# Binding an acidic helix and an exposed strand on a RelE/ParE toxin

How can one small protein satisfy a helix crowded with carboxylates, a strand with exposed backbone, and a tail rich in leucine and proline? That is the problem posed by this type II toxin-antitoxin system RelE/ParE family toxin from Hyphomicrobiaceae.

Target: MSTKLPPLGPKSLRLTHKAEADFDDIIDYIDSEAGDDTAQRFADALDAELAKLALLGHGGVSREALSPGLRLTVFGNYSIYFRLTDDETIIVRILHGARDIAQIPFGDET

Starting minibinder: MKYKVFVEEKKFGRARVKVFAEDPKDMEKVYKKIVEKLRKKKGVELIAGSYDEEEGTIRFNLKTDKDVDALQLDLNQ

Here is the predicted structure of the unmutated complex.
Amino acid sequence: MSTKLPPLGPKSLRLTHKAEADFDDIIDYIDSEAGDDTAQRFADALDAELAKLALLGHGGVSREALSPGLRLTVFGNYSIYFRLTDDETIIVRILHGARDIAQIPFGDET
Amino acid sequence: MKYKVFVEEKKFGRARVKVFAEDPKDMEKVYKKIVEKLRKKKGVELIAGSYDEEEGTIRFNLKTDKDVDALQLDLNQ
């Protein structure tokens, strides 16, 4: 029996476990390659982009062929895969644009 | 109502909060209580929240200038 939690607000933002790991891996990578200042600026900009997706409640392009309801927007060299429901913007993955996505399962909502 | 709170420090003022309710029936009450505590705290910005049905846990993403160990102790009160 599952319990549905109240959303944080009308345009709630949720990151899946994998999207959280993607975020961390990207920030760690940029930090190692370009240093703290660059990584912090990128992290803040990415946070703002995710908040913007949640606030707008629309956007991106349909990637229905990859998974039902999946949408895509680009942020720098990264592809943000997300879904929009009535209550939430769900960040599914944040992947480098050159990455081969053919074998990536996009159905994980946790 | 009993629960346990863990706070993990991330880079650049980010933190993740994971909450386990001892009794699954209390999950909604616990969620609401933690959200209320977080929203009242100076220096804490609640960014995202979710529920993991497989783990039975609540997760929050924050930005904060507070010490994460102190925040963890406070949230477990």
């Amino acid at each position: 029996m599952s319990t549905k939690l109240p959303p944080l607000g009308p345009k709630s933002l949720r990151l899946t476990h994998k999207a959280e790991a993607d975020f961390d891996d990207i920030i760690d990578y940029i930090d190692s390659e370009a240093g703290d200042d660059t990584a912090q600026r990128f992290a803040d900009a990415l946070d703002a982009e995710l908040a913007k997706l949640a606030l707008l409640g629309h956007g991106g392009v349909s990637r229905e062929a990859l998974s039902p309801g999946l949408r895509l927007t680009v942020f720098g060299n990264y592809s943000i895969y997300f879904r929009l429901t009535d209550d939430e913007t769900i960040i599914v993955r944040i992947l480098h644009g050159a990455r081969d996505i053919a074998q990536i399962p996009f159905g994980d909502e946790t | 109502m009993k629960y346990k709170v863990f706070v993990e420090e991330k880079k650049f003022g980010r933190a993740r909060v994971k909450v386990f309710a001892e009794d699954p029936k209390d999950m909604e009450k616990v969620y609401k209580k933690i959200v209320e505590k977080l929203r009242k705290k100076k220096g804490v910005e609640l960014i995202a929240g979710s529920y993991d049905e497989e783990e039975g846990t609540i997760r929050f993403n924050l930005k904060t200038d507070k010490d994460v160990d102190a925040l963890q102790l406070d949230l477990n009160q």

Every structure here is a model, and every verdict on binding is computed rather than measured. Each mutant is made from, and compared with, the best design so far, called the reference. Edited residues always belong to the binder.

## 1. Positions 14, 16, 50 and 55

What follows from tyrosine in place of Arg14, glutamate in place of Arg16, alanine in place of Ser50 and leucine in place of Glu55?

Result: A large predicted loss, with no reliable binding pose. In the reference, Arg14 pairs with target Asp44 and Asp47, and Arg16 with target Glu20 and Asp24. Removing both positive charges and adding a negative one probably hurts, though the four edits cannot be separated.

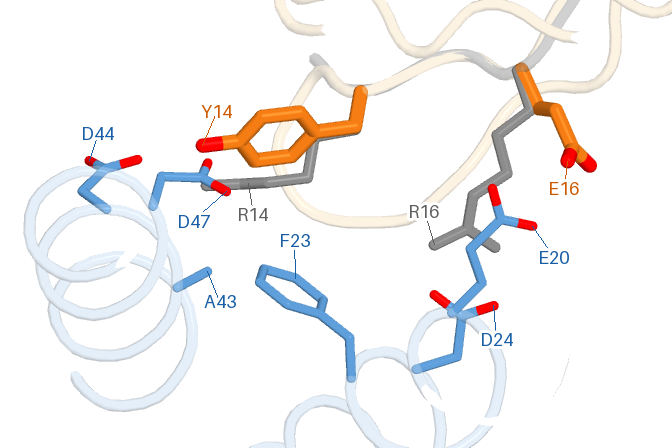
Tyr14 and Glu16, laid onto the earlier pose near target Glu20, Asp24, Asp44 and Asp47, with old side chains gray, new ones orange and target residues blue. These views use one predicted model apiece and draw its polar contacts as dashes; the text counts only contacts that most of the models share.

## 2. Positions 12 and 39

What about glycine in place of Phe12 and valine in place of Arg39?

Result: The predicted effect is negative, and the pose becomes uncertain. The Phe12 ring rests against target Ile27, Asp36, Ala39 and Gln40, while Arg39 hydrogen-bonds to the backbone of target Leu8. Neither replacement side chain can do the same job.

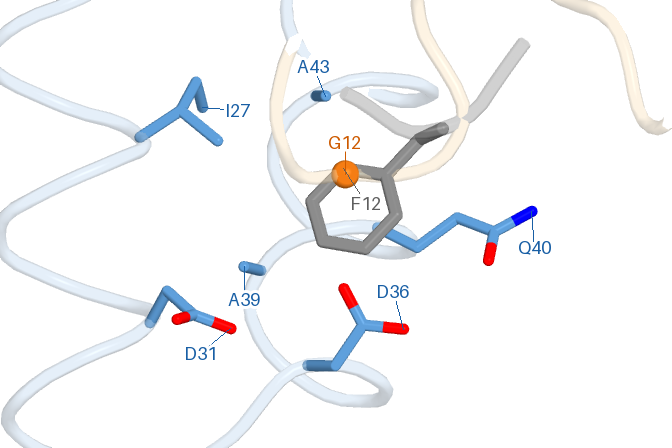
Glycine in place of Phe12, near target Ile27, Asp36, Ala39 and Gln40.

## 3. Positions 16 and 59

How does the binder fare with methionine in place of Arg16 and isoleucine in place of Arg59?

Result: The predicted loss is large, and no convincing complex emerges. Both arginines form salt bridges with target Glu20, and Arg59 also hydrogen-bonds to target His17 and the Leu15 backbone. Nonpolar side chains presumably leave these groups without partners.

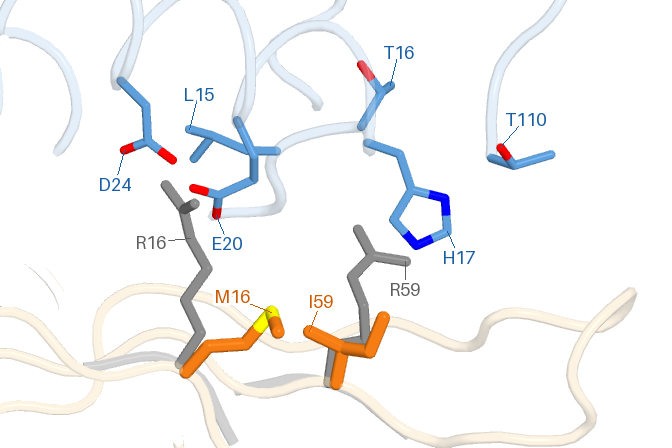
Met16 and Ile59, near target Leu15, His17, Glu20 and Asp24.

## 4. Positions 32 and 49

What comes of glutamate in place of Lys32 and alanine in place of Gly49?

Result: A predicted gain, making this the reference. On the binder's third strand, Ala49 keeps the backbone hydrogen bond to target Leu13 and adds a methyl group against target Leu8. Nearby, binder Ser50 gains a hydrogen bond to the target's Leu15 backbone. Position 32 only grazes target Pro6 either way, so alanine is the likelier, though unproven, cause.

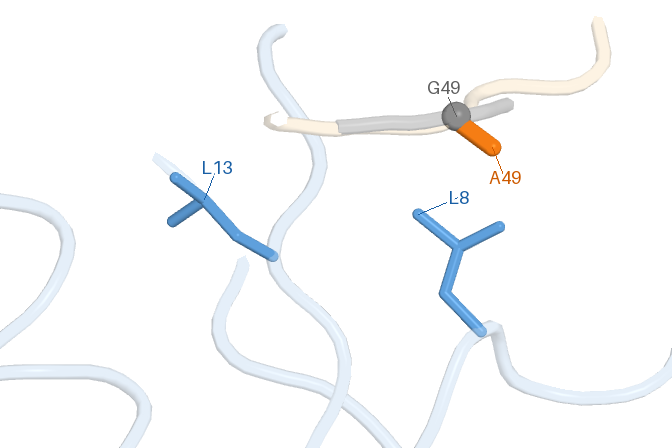
Alanine in place of Gly49, beside target Leu8 and Leu13.

## 5. Positions 6, 12 and 61

Where do tyrosine in place of Phe6, proline in place of Phe12 and serine in place of Asn61 lead?

Result: To a large predicted loss and an uncertain pose. Phe6 has no lasting target contact, but proline removes the ring at 12 and constrains its loop, while serine may be too short to match Asn61's hydrogen bond to target Glu20.

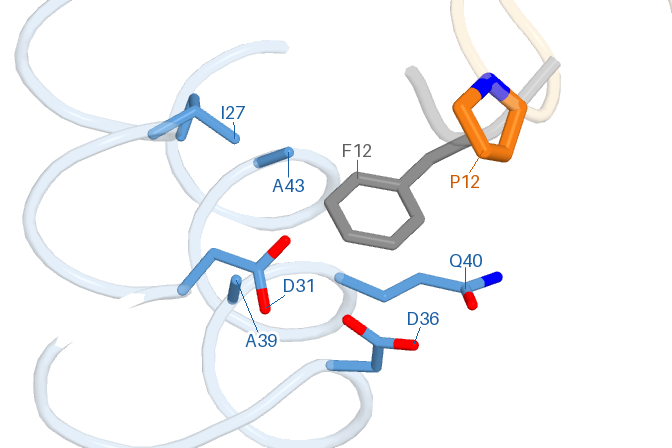
Pro12, laid onto the earlier pose near target Ile27, Asp36, Ala39 and Gln40.

## 6. Position 30

What does isoleucine in place of Val30 do?

Result: The predicted effect is positive, and Ile30 joins the reference. Neither residue at this site in the first helix touches the target steadily. Binder Asp52 newly meets target Thr110, but the contacts do not explain how the edit helps.

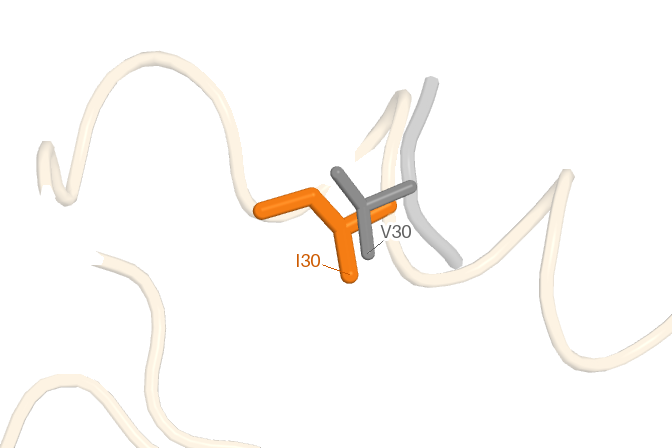
Isoleucine in place of Val30, with no target residue near enough to draw.

## 7. Positions 11 and 63

What happens with arginine in place of both Lys11 and Lys63?

Result: A large predicted loss. Arg11 keeps the salt bridges to target Asp28 and Asp31 and adds Asp36; Arg63 keeps target Asp44 and adds Asp47. Packing slips between binder Arg16 and target Glu20, and between binder Asp52 and target Thr110, which hardly explains such a drop. Extra salt bridges need not improve a design.

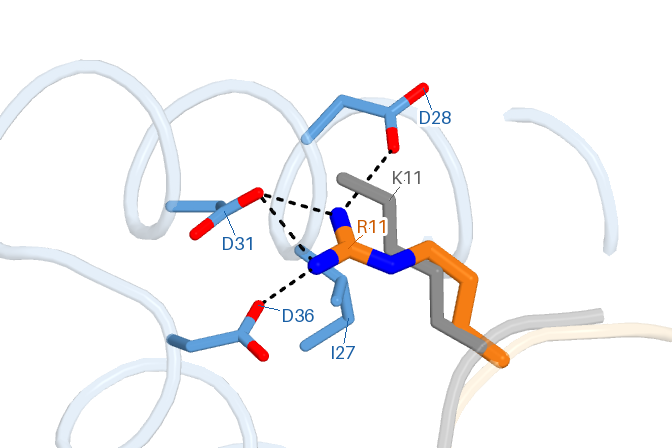
Arginine in place of Lys11, near target Asp28, Asp31 and Asp36.

## 8. Positions 11, 39 and 49

How about methionine in place of Lys11, tyrosine in place of Arg39 and histidine in place of Ala49?

Result: This mutant shows a predicted loss. Met11 lies against target Asp31 but forms no salt bridges, and Tyr39 gives up the hydrogen bond to target Leu8. His49 keeps its contacts and reaches target Leu5, which binder Tyr51 no longer touches. Any of the three could contribute.

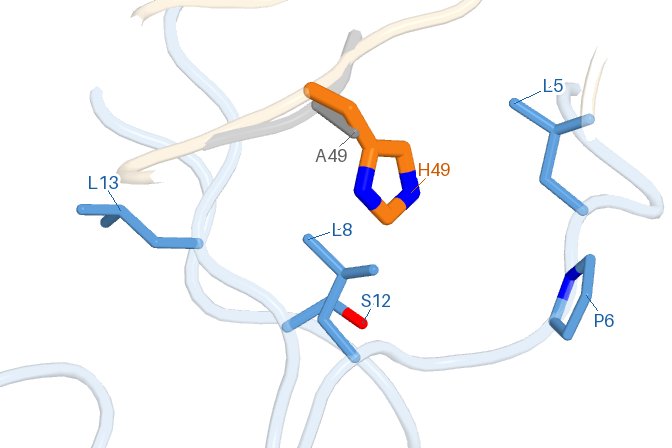
Histidine in place of Ala49, near target Leu5, Leu8 and Leu13.

## 9. Position 12

What is the effect of glutamate in place of Phe12?

Result: Strongly negative in the prediction, with no dependable pose. This lone edit shows that the position matters. A carboxylate probably suits neither the nonpolar patch at target Ile27 and Ala39 nor the charge of target Asp36.

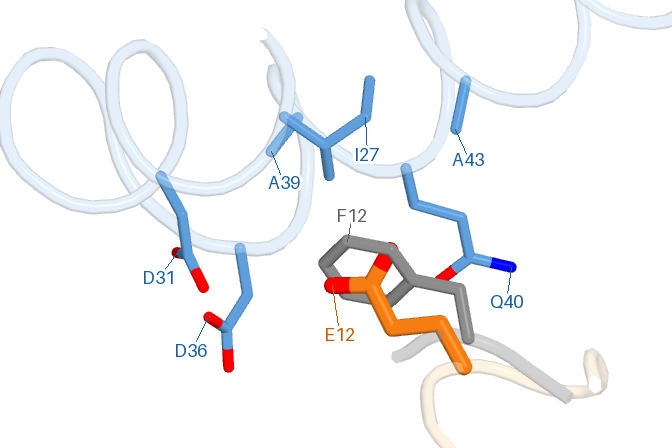
Glu12, laid onto the earlier pose near target Ile27, Asp36 and Ala39.

## 10. Positions 12 and 53

And asparagine in place of Phe12, with glutamine in place of Glu53?

Result: The predicted loss is large, and the binder's placement is unresolved. Glu53 contacts target Ser2 and the Thr3 backbone, so its edit may contribute. Still, asparagine is neutral, which suggests that position 12 needs the ring's broad surface as well as freedom from negative charge.

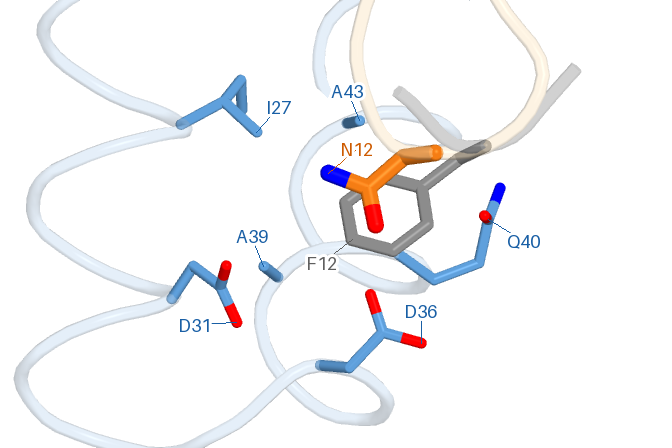
Asparagine in place of Phe12, near target Ile27, Ala39 and Gln40.

## 11. Positions 11 and 61

What do asparagine in place of Lys11 and glutamine in place of Asn61 bring?

Result: A large predicted loss. Asn11 trades the salt bridges to target Asp28 and Asp31 for a hydrogen bond to Asp28. The longer Gln61 loses the hydrogen bond to target Glu20. Both charge and reach may matter.

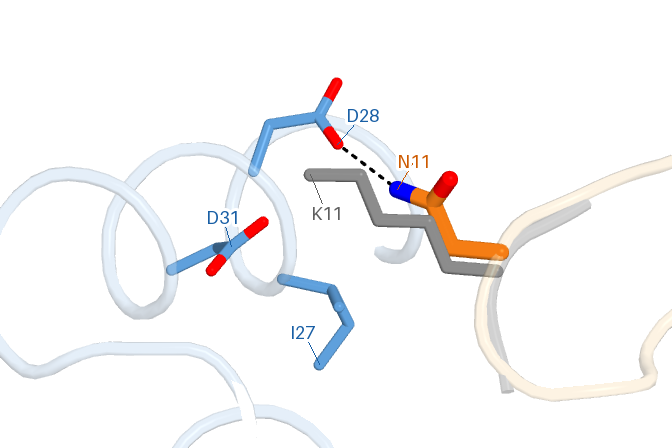
Asparagine in place of Lys11, near target Asp28 and Asp31.

## 12. Positions 18, 24 and 50

What happens with histidine in place of Lys18, lysine in place of Pro24 and glycine in place of Ser50?

Result: The predicted gain is large, and all three edits enter the reference. His18 and Lys24 make no steady target contact. Gly50 largely gives up serine's contacts with target Arg14 and Leu15, and binder Asp52 loses its hydrogen bond to target His17. However, binder Ala49 now bonds backbone to backbone with target Leu15 as well as Leu13. Glycine may let the strands pair more closely, though it is not tested alone.

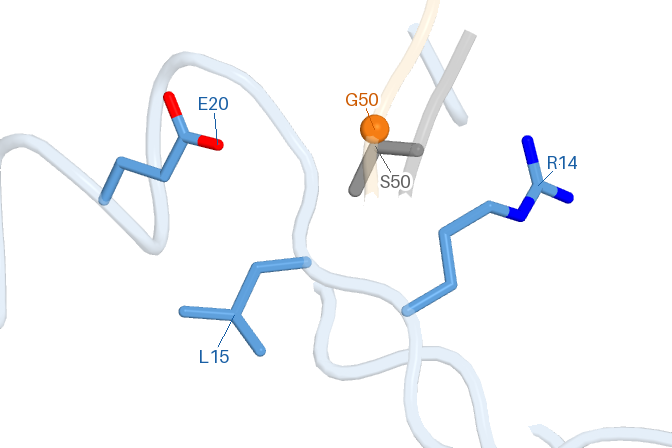
Glycine in place of Ser50, near target Arg14, Leu15 and Glu20.

## 13. Position 50

How does tyrosine in place of Gly50 compare?

Result: The predicted effect is strongly negative. Tyrosine leans on target Arg14 and hydrogen-bonds to target Glu20, but binder Ala49 loses both backbone bonds. The ring seems to wedge the strands apart.

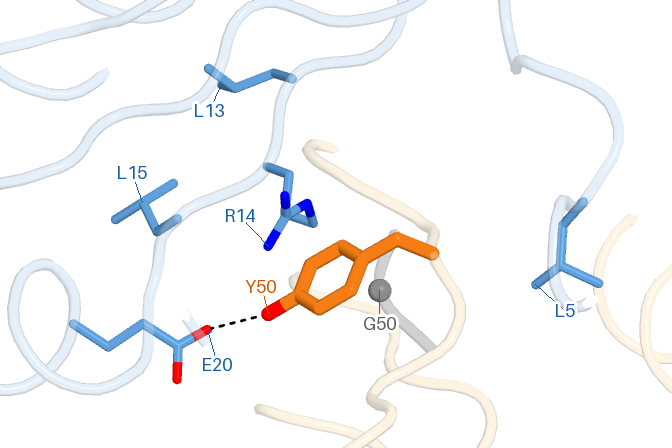
Tyrosine in place of Gly50, with the old binder laid onto the new pose near target Leu13, Arg14, Leu15 and Glu20.

## 14. Position 48

What about methionine in place of Ala48?

Result: A large predicted loss. Alanine touches target Leu13, whereas methionine also reaches Arg14 and Leu15, and the pose shifts. Binder Ala49 and Tyr31 lose hydrogen bonds to the backbones of target Leu13 and Pro6 respectively, and binder Arg59 approaches the like-charged target Arg14. There appears to be little room here.

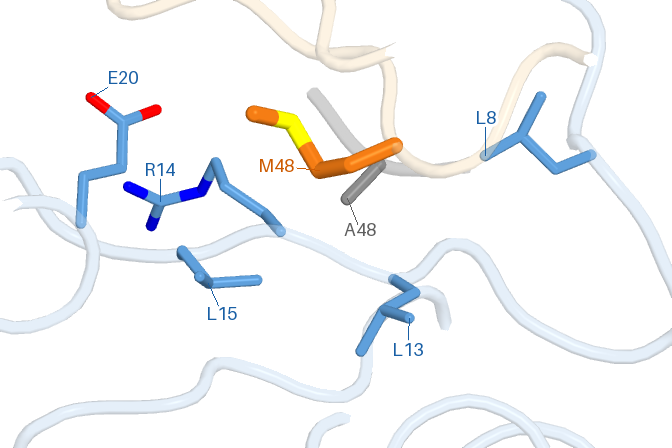
Methionine in place of Ala48, near target Leu13, Arg14 and Leu15.

## 15. Positions 11, 12, 14 and 16

What results from glutamine in place of Lys11, valine in place of Phe12, lysine in place of Arg14 and leucine in place of Arg16?

Result: No credible pose, and a large predicted loss. These residues face the target's acidic helices. The mutant removes charges paired with target Glu20, Asp24, Asp28 and Asp31, shrinks the side chain against target Ile27, and alters the partner of target Asp44 and Asp47, so no single edit can be blamed.

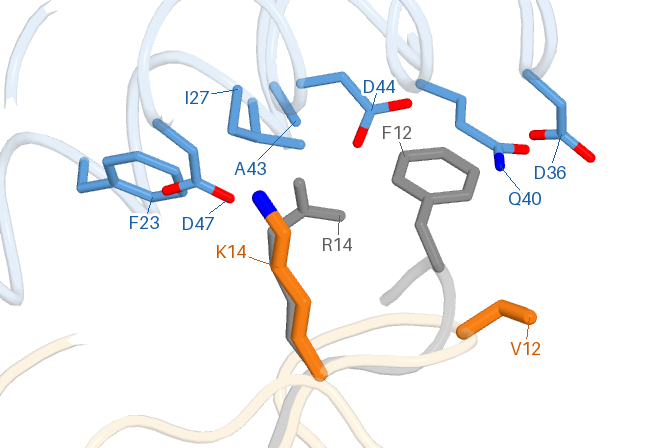
Val12 and Lys14, laid onto the earlier pose near target Phe23, Ile27, Asp44 and Asp47.

## 16. Positions 13, 28, 69 and 70

What comes of asparagine in place of Gly13, arginine in place of Glu28, asparagine in place of Asp69 and valine in place of Ala70?

Result: The predicted effect is positive, and all four edits are kept. Arg28 retains the packing against target Pro6 and adds a hydrogen bond to the target's Lys4 backbone. The others make no lasting contact. The new bond may help, as may a less negative binder facing an acidic target.

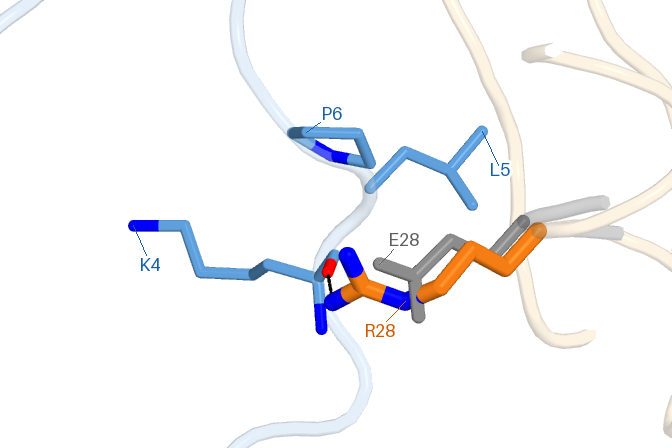
Arginine in place of Glu28, beside target Lys4, Leu5 and Pro6.

## What this target wants

Mutant 16 is the best design overall, carrying the edits of mutants 4, 6, 12 and 16. It has a confidently modelled interface and a large predicted gain over the start.

Final minibinder: MKYKVFVEEKKFNRARVHVFAEDKKDMRKIYEKIVEKLRKKKGVELIAAGYDEEEGTIRFNLKTDKDVNVLQLDLNQ

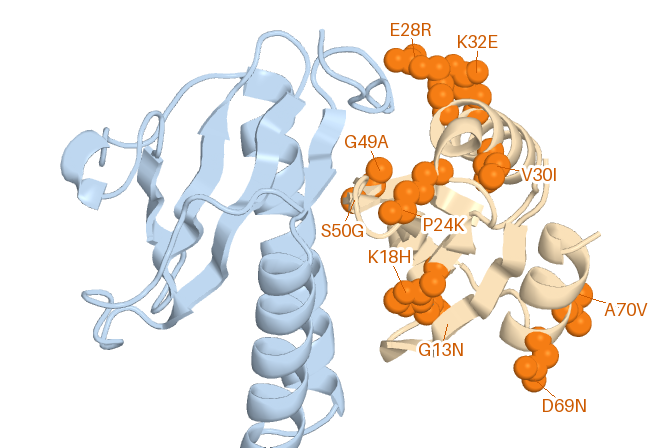
The final complex, with the target pale blue, the binder pale orange and side chains that differ from the start as orange spheres.

Along the acidic helices, the predictions favor keeping binder Lys10, Lys11, Arg16, Arg59 and Lys63 opposite target carboxylates, with Asn61 bonded to target Glu20, although these are never tested singly. Binder Arg14 also stays, but in the final model it rests on target Phe23 without its earlier salt bridges. Binder position 12 seems to need a large nonpolar ring against target Ile27 and Ala39.

At the strand, the predictions favor small binder residues, Ala48, Ala49 and Gly50, with Ala49 pairing to the backbone of target Leu13 and Leu15. Along the tail, they favor binder Arg28, Tyr31 and Arg39 bonding to the target's backbone, with nonpolar packing around target Leu5, Pro6 and Leu8.

They disfavor bulk at binder positions 48 and 50, small or polar residues at 12, and stripping away positive charges at the interface. Even swapping Lys11 and Lys63 together for arginine brings a predicted loss, so fit appears to matter as well as charge.